# Antibody variants against a bacterial UBP-type domain

The site on this bacterial UBP-type domain-containing protein mixes greasy and charged chemistry. Tryptophan and leucine side chains lie among many carboxylates and several arginines, so a binder must cover nonpolar surface while accommodating the charges around it.

Target sequence: MAAADRPRTPPECGHLDQARPVDPTSPDSCPACLAAGDSWVHLRVCQTCGHVGCCDSSKNRHATAHFRTSGHPLIRSFEPGEGWWWCYQDELLFEIEGTPPARAT

Starting antibody Fv: VH: QVQLVQSGAEVKKPGASVKVSCKAFGYTFTHSSVHWVRQAPGQGLEWVGWIKPRSGVTNYAQKFQGRVTMTRDTSISTAYMELSRLRSDDTAVYYCARQELGSPGIGIWGQGTMVTVSS VL: DIQMTQSPSSVSASVGDRVTIACRASESVDSLLNWYQQRPGKAPQLLIYAASSLQSGVPSRFSGSGSGTDFTLTINSLQPEDFATYYCQQLYSTPYTFGGGTKLEIK

Here is the predicted structure of the unmutated complex.
């Protein structure tokens, strides 16, 4: 059923219009962590500009720092196979049905 | 080291109130959500609610609405849960747990606070 | 409220076995489902987040799968330290309900 299979959007996020096709700044690392000589736990990708930064469990929290400086509200997990999104502005965790992971397995 | 340290065990009479504290170490307290989860002896886990320390916004399970109050003091990186009009079936271990911003995982848990309500 | 049903409620298995634990949601939770391990007298520990993503520091013998309403936690090559109770939890909508738990006993 084509109409029943189309992706649904989360009803509560007001910032999806800021999502773009993006080129990630790294395929598999946090560039700011590498420059600092530090490690990361998990990666996030900004859905407005493609910034790849480390998660808040990491020492440096570069994804959140990027949000605070750029104002770009939307990230996706950049861990292989993960499909969830986060909106910093609305503080919402969600998925968009039919959207492939930002990074393949 | 990231950790959550909770206040000590409490013994209360029915009708009283209890206030459990949860102090955060090793991360920026305002950059996460704090969840409260309880577990009655021999039973499963039950979600009580969350607080967002930056804004103070809360969300409570309907079952606790009107009896639970979650607060925080950002100056000492501490979250609180107060449960009023206690009954014997509120006897449980109460956990606080951290959900970092931008993650579905609730990965850092306090050691738990036993609250015993007995006549 | 979204009801989370785990099965079985308990299971006995031997070291080296493969164990599968199921979790069913009363309505779709997308992939927003976590798995926890709780050893007796201890706080829960996160194993799997977002249905299938392994938490840092968790052994690779643990895996999660599923989306929508049906989810599975699998433990390959069971070890003595895996003796614990396992819980699922949905993070789709509040209240963020847990399953009833599955107690894993090692023969």
């Amino acid at each position: 059923m084509a109409a029943a299979d189309r992706p649904r959007t989360p009803p509560e996020c007001g910032h999806l219009d800021q999502a773009r096709p993006v080129d990630p700044t790294s395929p598999d690392s946090c560039p700011a962590c590498l420059a600092a000589g530090d490690s990361w736990v998990h990666l996030r990708v900004c859905q407005t500009c493609g910034h790849v930064g480390c998660c808040d469990s990491s020492k440096n929290r570069h994804a959140t720092a990027h949000f605070r400086t750029s104002g770009h509200p939307l990230i996706r997990s950049f861990e292989p196979g993960e499909g969830w999104w986060w909106c910093y502005q609305d503080e919402l965790l969600f998925e968009i049905e039919g959207t492939p992971p930002a990074r393949a397995t | 080291q990231v950790q959550l340290v909770q206040s000590g065990a409490e013994v209360k009479k029915p009708g009283a109130s209890v206030k459990v504290s949860c102090k955060a170490f090793g991360y920026t307290f305002t950059h996460s959500s704090v969840h409260w989860v309880r577990q009655a002896p021999g039973q499963g886990l039950e979600w009580v609610g969350w607080i967002k320390p930056r804004s103070g916004v809360t969300n409570y399970a309907q079952k606790f609405q009107g009896r639970v109050t979650m607060t925080r003091d950002t100056s000492i990186s501490t979250a609180y849960m107060e449960l009023s009009r206690l009954r014997s079936d509120d006897t449980a271990v109460y956990y606080c747990a951290r959900q970092e911003l931008g993650s579905p995982g609730i990965g850092i848990w306090g050691q738990g606070t036993m609250v015993t309500v007995s006549s | 409220d979204i009801q989370m049903t785990q099965s079985p409620s308990s299971v006995s298995a031997s070291v080296g076995d493969r164990v599968t634990i199921a979790c069913r949601a009363s309505e779709s939770v997308d992939s927003l489902l976590n798995w926890y391990q709780q050893r007796p007298g201890k706080a829960p520990q996160l194993l799997i987040y977002a249905a299938s993503s392994l938490q840092s520091g968790v052994p690779s013998r643990f895996s999660g799968s599923g989306s929508g309403t049906d989810f599975t936690l699998t433990i390959n090559s069971l070890q003595p330290e895996d003796f614990a109770t396992y819980y699922c939890q949905q993070l789709y909508s509040t209240p963020y309900t847990f399953g009833g738990g599955t107690k894993l006993e090692i023969k």

All structures and binding outcomes here come from computation, and none is an experimental measurement. Heavy- and light-chain residues carry the prefixes H: and L:, while target residues have none. Numbering runs sequentially along each chain and follows no antibody scheme.

In the starting model, CDR-H3 lies across W84, W86 and L93 and hydrogen-bonds to R44 and S57. CDR-H2 meets E91, and the light chain reaches R8, E82, L93 and E95. Each mutant is ranked against the incumbent, the best design so far.

## 1. H:S103L

Predicted binding is reduced by H:S103L. The CDR-H3 serine only grazes R44, W84 and L93, and with leucine the antibody cannot be placed reliably. The loop may lack room for a larger side chain. The starting design remains the incumbent.

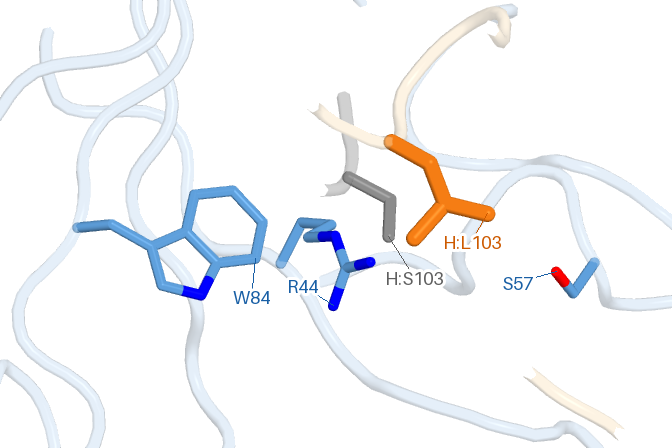
H:S103L near R44, S57 and W84, with the old side chain gray, the new one orange and target residues blue. In every panel, a dashed line is a polar contact in that particular model; some don't hold up in repeat predictions, and the text doesn't count them.

## 2. H:G102P

H:G102P leaves predicted binding essentially unchanged and is not kept. This CDR-H3 glycine hydrogen-bonds to R44 through its backbone, whereas proline rests against W84 and W86. The antibody shifts, L:S31 loses its hydrogen bond to E95, and H:R54 approaches the similarly charged R68. New nonpolar contact plausibly offsets these polar costs.

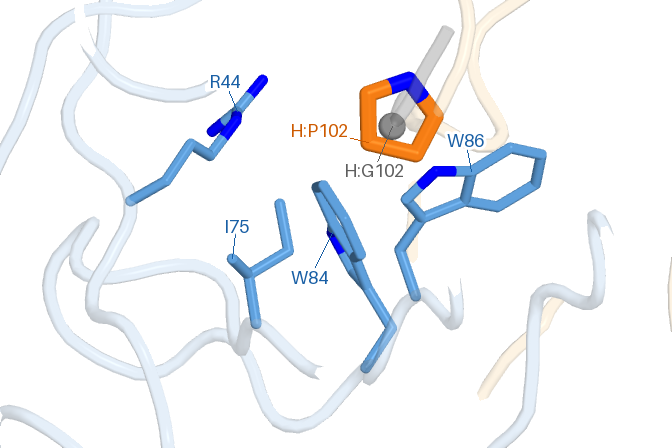
H:G102P with target R44, I75, W84 and W86.

## 3. H:H31Q/L:Y49N

With H:H31Q/L:Y49N, predicted binding is reduced. H:H31 in CDR-H1 merely brushes R68, but the framework residue L:Y49 lies against H42 and E82 and hydrogen-bonds to the latter. The mutant has no dependable modelled arrangement and is dropped. Losing the tyrosine's reach and ring surface is a likely cause, though the pair does not isolate it.

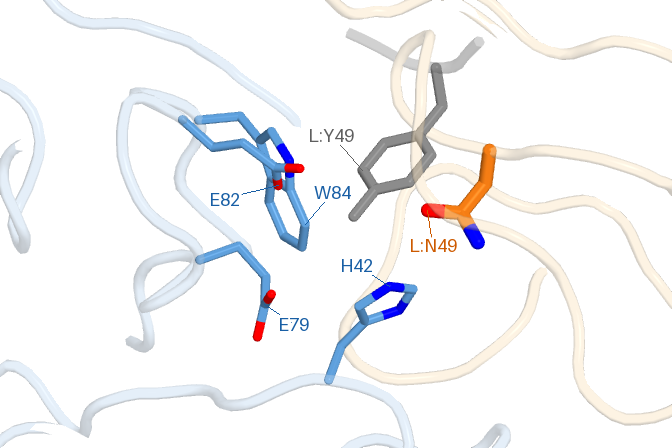
L:Y49N with target H42, E79, E82 and W84.

## 4. L:L32Y/L:S56W

The pair L:L32Y/L:S56W reduces predicted binding, so the incumbent stands. L:L32 in CDR-L1 makes nonpolar contact with L93, while L:S56 in CDR-L2 skims V41. With both enlarged to aromatics, the antibody's placement becomes uncertain. Crowding at either position could be responsible.

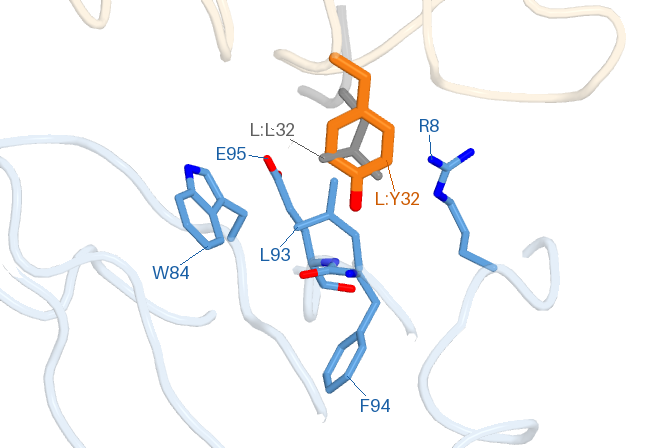
L:L32Y with target R8, W84, L93, F94 and E95.

## 5. L:D30L

Predicted binding is greatly improved by L:D30L. The CDR-L1 aspartate forms a salt bridge with R8 but also presses its negative charge close to E95. Leucine gives up the bridge and lies along E95 and E97, while H:L101 gains contact with D56.

Relief of repulsion probably outweighs the lost ion pair, and leucine can also cover the methylene groups of glutamate side chains. This mutant becomes the incumbent.

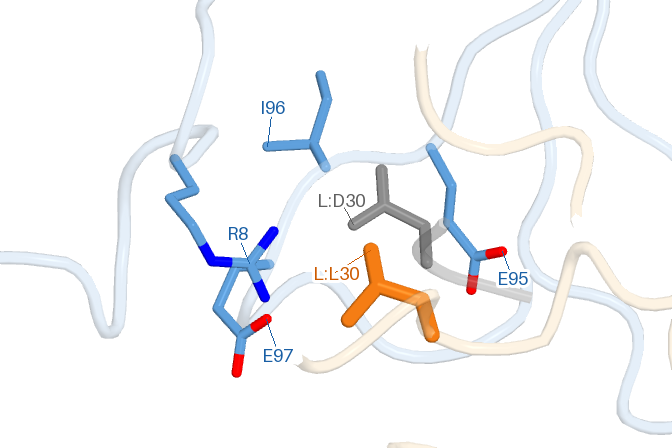
L:D30L with target R8, E95, I96 and E97.

## 6. H:L101N

H:L101N improves predicted binding and is carried forward. Leucine at this CDR-H3 position touches D56, W86 and Y88. Asparagine keeps the Y88 contact and hydrogen-bonds to D56. An amide of similar size offers the carboxylate a donor that leucine lacks, which may explain the gain.

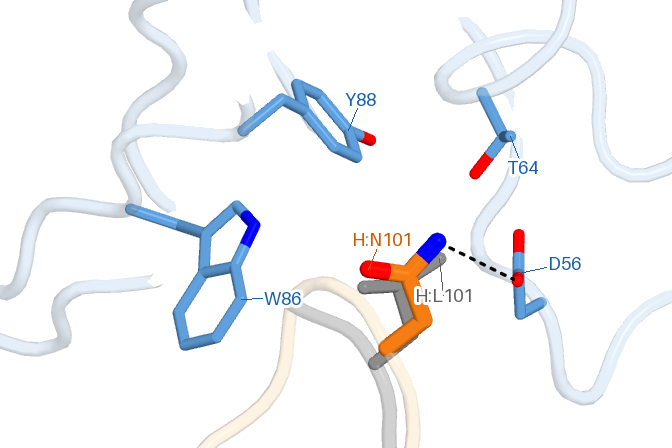
H:L101N with target D56, T64, W86 and Y88.

## 7. H:H31G

After H:H31G, predicted binding is about the same. In the current incumbent the histidine hydrogen-bonds to R68, whereas glycine makes no persistent target contact. That bond apparently contributes little overall. The incumbent keeps its histidine.

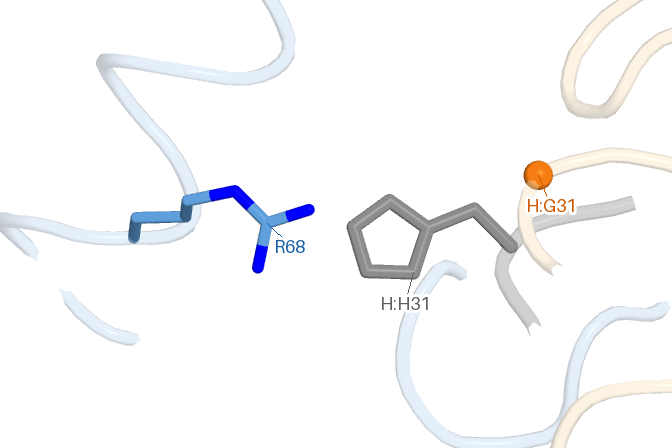
H:H31G with target R68.

## 8. H:P104V/L:S53T

Predicted binding is reduced for H:P104V/L:S53T, and neither substitution is kept. Valine meets W84 and L93 as the CDR-H3 proline does, and threonine preserves the CDR-L2 serine's hydrogen bond to E82. These local contacts do not explain the decline. Elsewhere, a salt bridge between L:E27 and R8 disappears, perhaps reflecting a change in fit that either substitution could cause.

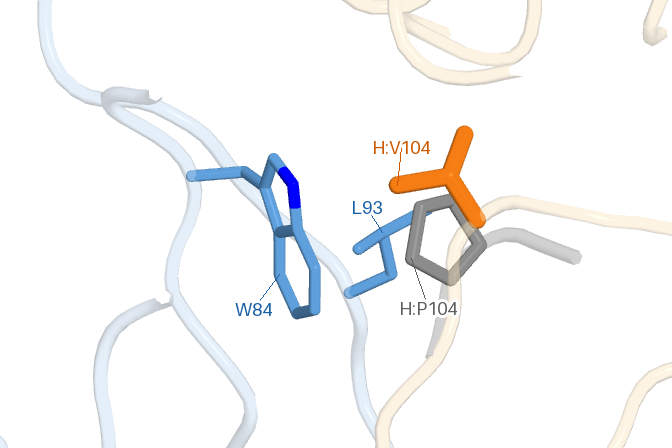
H:P104V with target W84 and L93.

## 9. H:R54Y/H:Q99L

H:R54Y/H:Q99L sharply reduces predicted binding. In the incumbent, H:R54 of CDR-H2 has only glancing contact with E91, as does its tyrosine replacement. H:Q99 of CDR-H3 lightly touches W86 and L93, while leucine finds no lasting partner. H:E100 also stops nestling against S57.

Such faint direct contacts hardly account for so large a drop. A disturbed CDR-H3 conformation is possible, but the two substitutions cannot be separated here. Both are discarded.

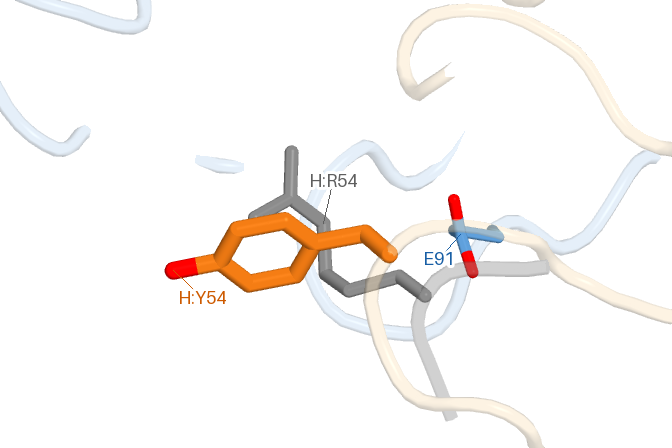
H:R54Y with target E91.

## 10. H:N101F

Predicted binding is effectively unchanged by H:N101F, so asparagine stays. Phenylalanine forgoes the D56 hydrogen bond and spreads over T64, W86 and Y88, while L:S56 gains contact with V41. The position therefore does not require polarity. Broad aromatic contact seems to serve about as well as a small hydrogen-bonding amide.

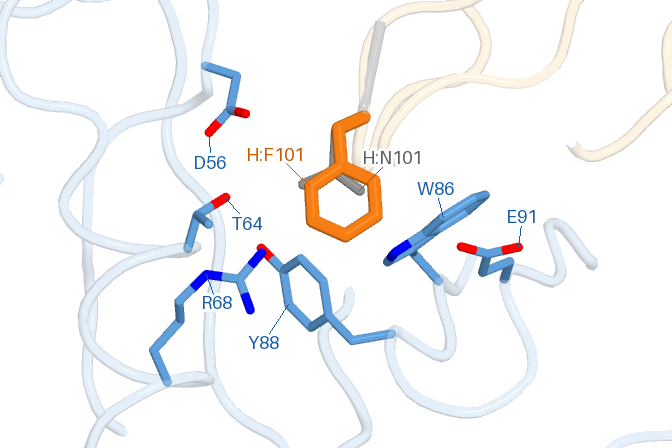
H:N101F with target D56, T64, W86 and Y88 among the residues drawn.

## 11. H:R54K

H:R54K makes no appreciable difference to predicted binding and is not adopted. Lysine retains the positive charge but loses arginine's marginal contact with E91. The guanidinium group appears dispensable in this background, although the need for the charge itself is not tested.

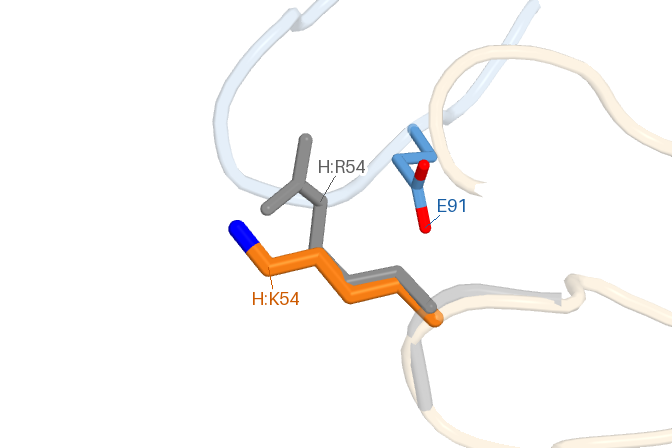
H:R54K with target E91.

## 12. H:K52H

With H:K52H, predicted binding is reduced. The CDR-H2 lysine lies against E91 and hydrogen-bonds to the backbones of D90 and E91. Histidine maintains the E91 contacts but loses the bond to D90. A long, flexible chain ending in a positive charge probably suits these backbone carbonyls better than a shorter ring. Lysine is retained.

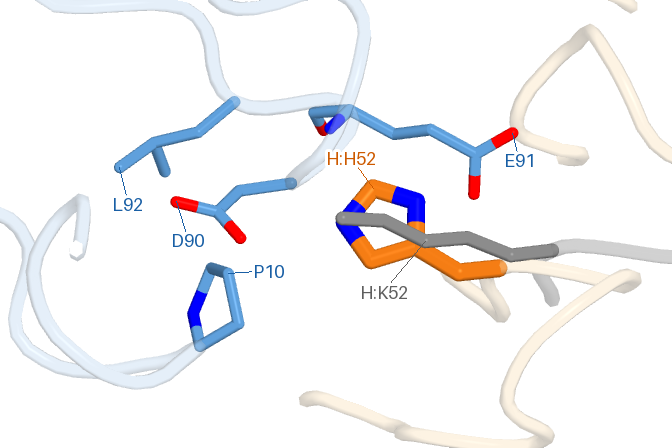
H:K52H with target P10, D90, E91 and L92.

## 13. L:S28W

L:S28W reduces predicted binding and is set aside. The CDR-L1 serine scarcely reaches R8, whereas tryptophan leans on R6. Elsewhere, H:R54 moves near the positive charge of R68. That repulsion may contribute, and the added contact evidently brings no net benefit.

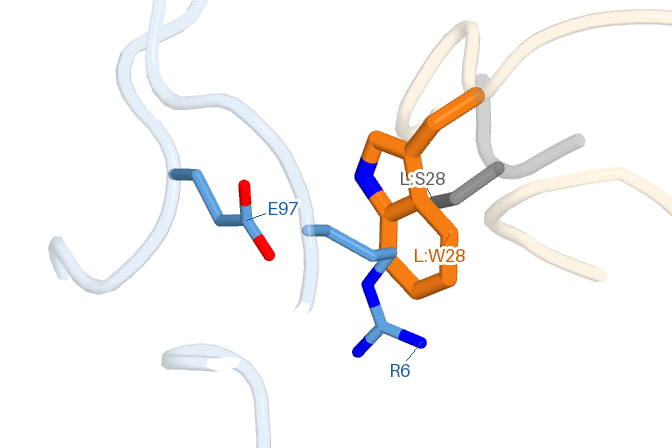
L:S28W with target R6 and E97.

## 14. H:Q99V/L:S31Y

Predicted binding is strongly reduced by H:Q99V/L:S31Y, leaving the incumbent in place. H:Q99 sits at the fringe of W86 and L93, while L:S31 in CDR-L1 holds E95 through backbone and side-chain hydrogen bonds. The mutant yields no trustworthy complex. Tyrosine may be too large for the serine's close geometry, but H:Q99 is also replaced in mutant 9, so its loss is equally suspect.

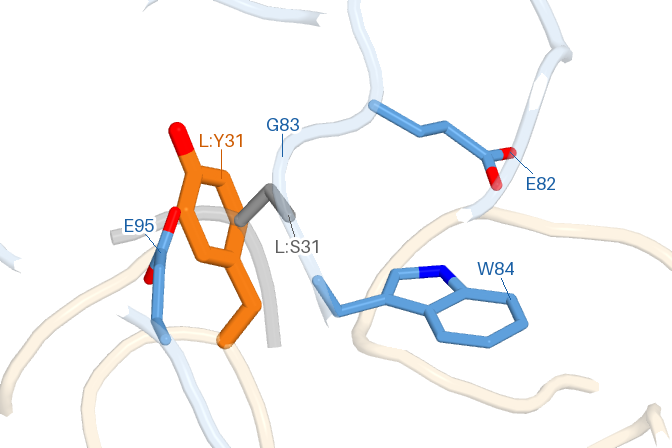
L:S31Y with target E82, G83, W84 and E95.

## 15. H:V57N/H:G107D

With H:V57N/H:G107D, predicted binding is improved, and this mutant becomes the incumbent. Neither position, in CDR-H2 and CDR-H3 respectively, contacts the target consistently before or after. A hydrogen bond appears elsewhere, between H:T28 and R61. The effect may be indirect, through loop shape or orientation, and cannot be assigned to either substitution alone.

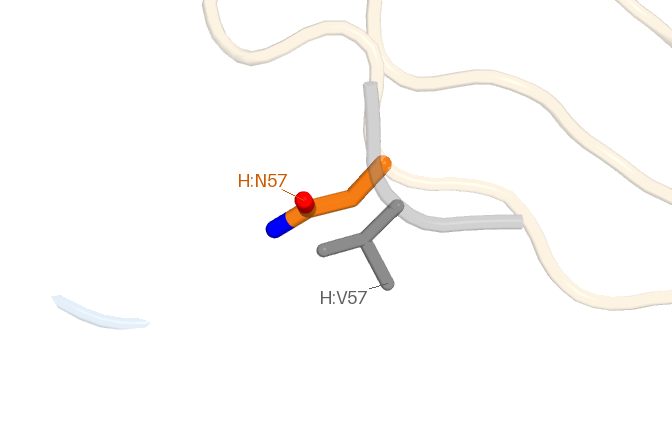
H:V57N, with no target residue close enough to be drawn.

## The top-ranked design

The best design is mutant 15, which carries H:V57N/H:L101N/H:G107D/L:D30L. Its predicted binding is greatly improved over the start, and its interface is modelled with confidence.

Final sequence: VH: QVQLVQSGAEVKKPGASVKVSCKAFGYTFTHSSVHWVRQAPGQGLEWVGWIKPRSGNTNYAQKFQGRVTMTRDTSISTAYMELSRLRSDDTAVYYCARQENGSPGIDIWGQGTMVTVSS VL: DIQMTQSPSSVSASVGDRVTIACRASESVLSLLNWYQQRPGKAPQLLIYAASSLQSGVPSRFSGSGSGTDFTLTINSLQPEDFATYYCQQLYSTPYTFGGGTKLEIK

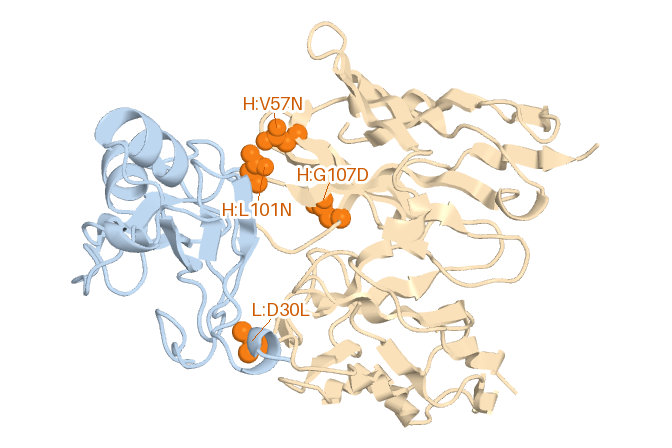
The final complex, with the target pale blue, the binder pale orange and side chains that differ from the start as orange spheres.

## What the predictions favor

The clearest preference is for an uncharged side chain beside E95 and E97. L:L30 lies along these residues and I96, while small, polar L:S31 hydrogen-bonds to E95 and L:L32 covers L93 and F94. R8 is served by a salt bridge from L:E27 and contact with L:Y92, and the hydroxyl of L:S53 meets E82.

In CDR-H3, the final model has H:E100 bonding to S57, the H:G102 backbone bonding to R44, and H:P104 covering W84 and L93. At H:101, asparagine outranks leucine and phenylalanine roughly matches asparagine. H:N101 ends up against W86 without its D56 hydrogen bond, so that bond is not a fixed requirement. Near E91, the predictions favor the long donor H:K52. H:R54 forms a salt bridge to E91 in the final model, though lysine is tolerated in an earlier background. H:N57 and H:D107 are favored as a pair despite lacking steady target contact.

The predictions argue against a carboxylate at L:30, leucine at H:103 and tryptophan at L:28. Evidence from paired substitutions also advises caution about putting aromatics at L:31, L:32 or L:56, and about replacing H:Q99, H:P104 or L:Y49.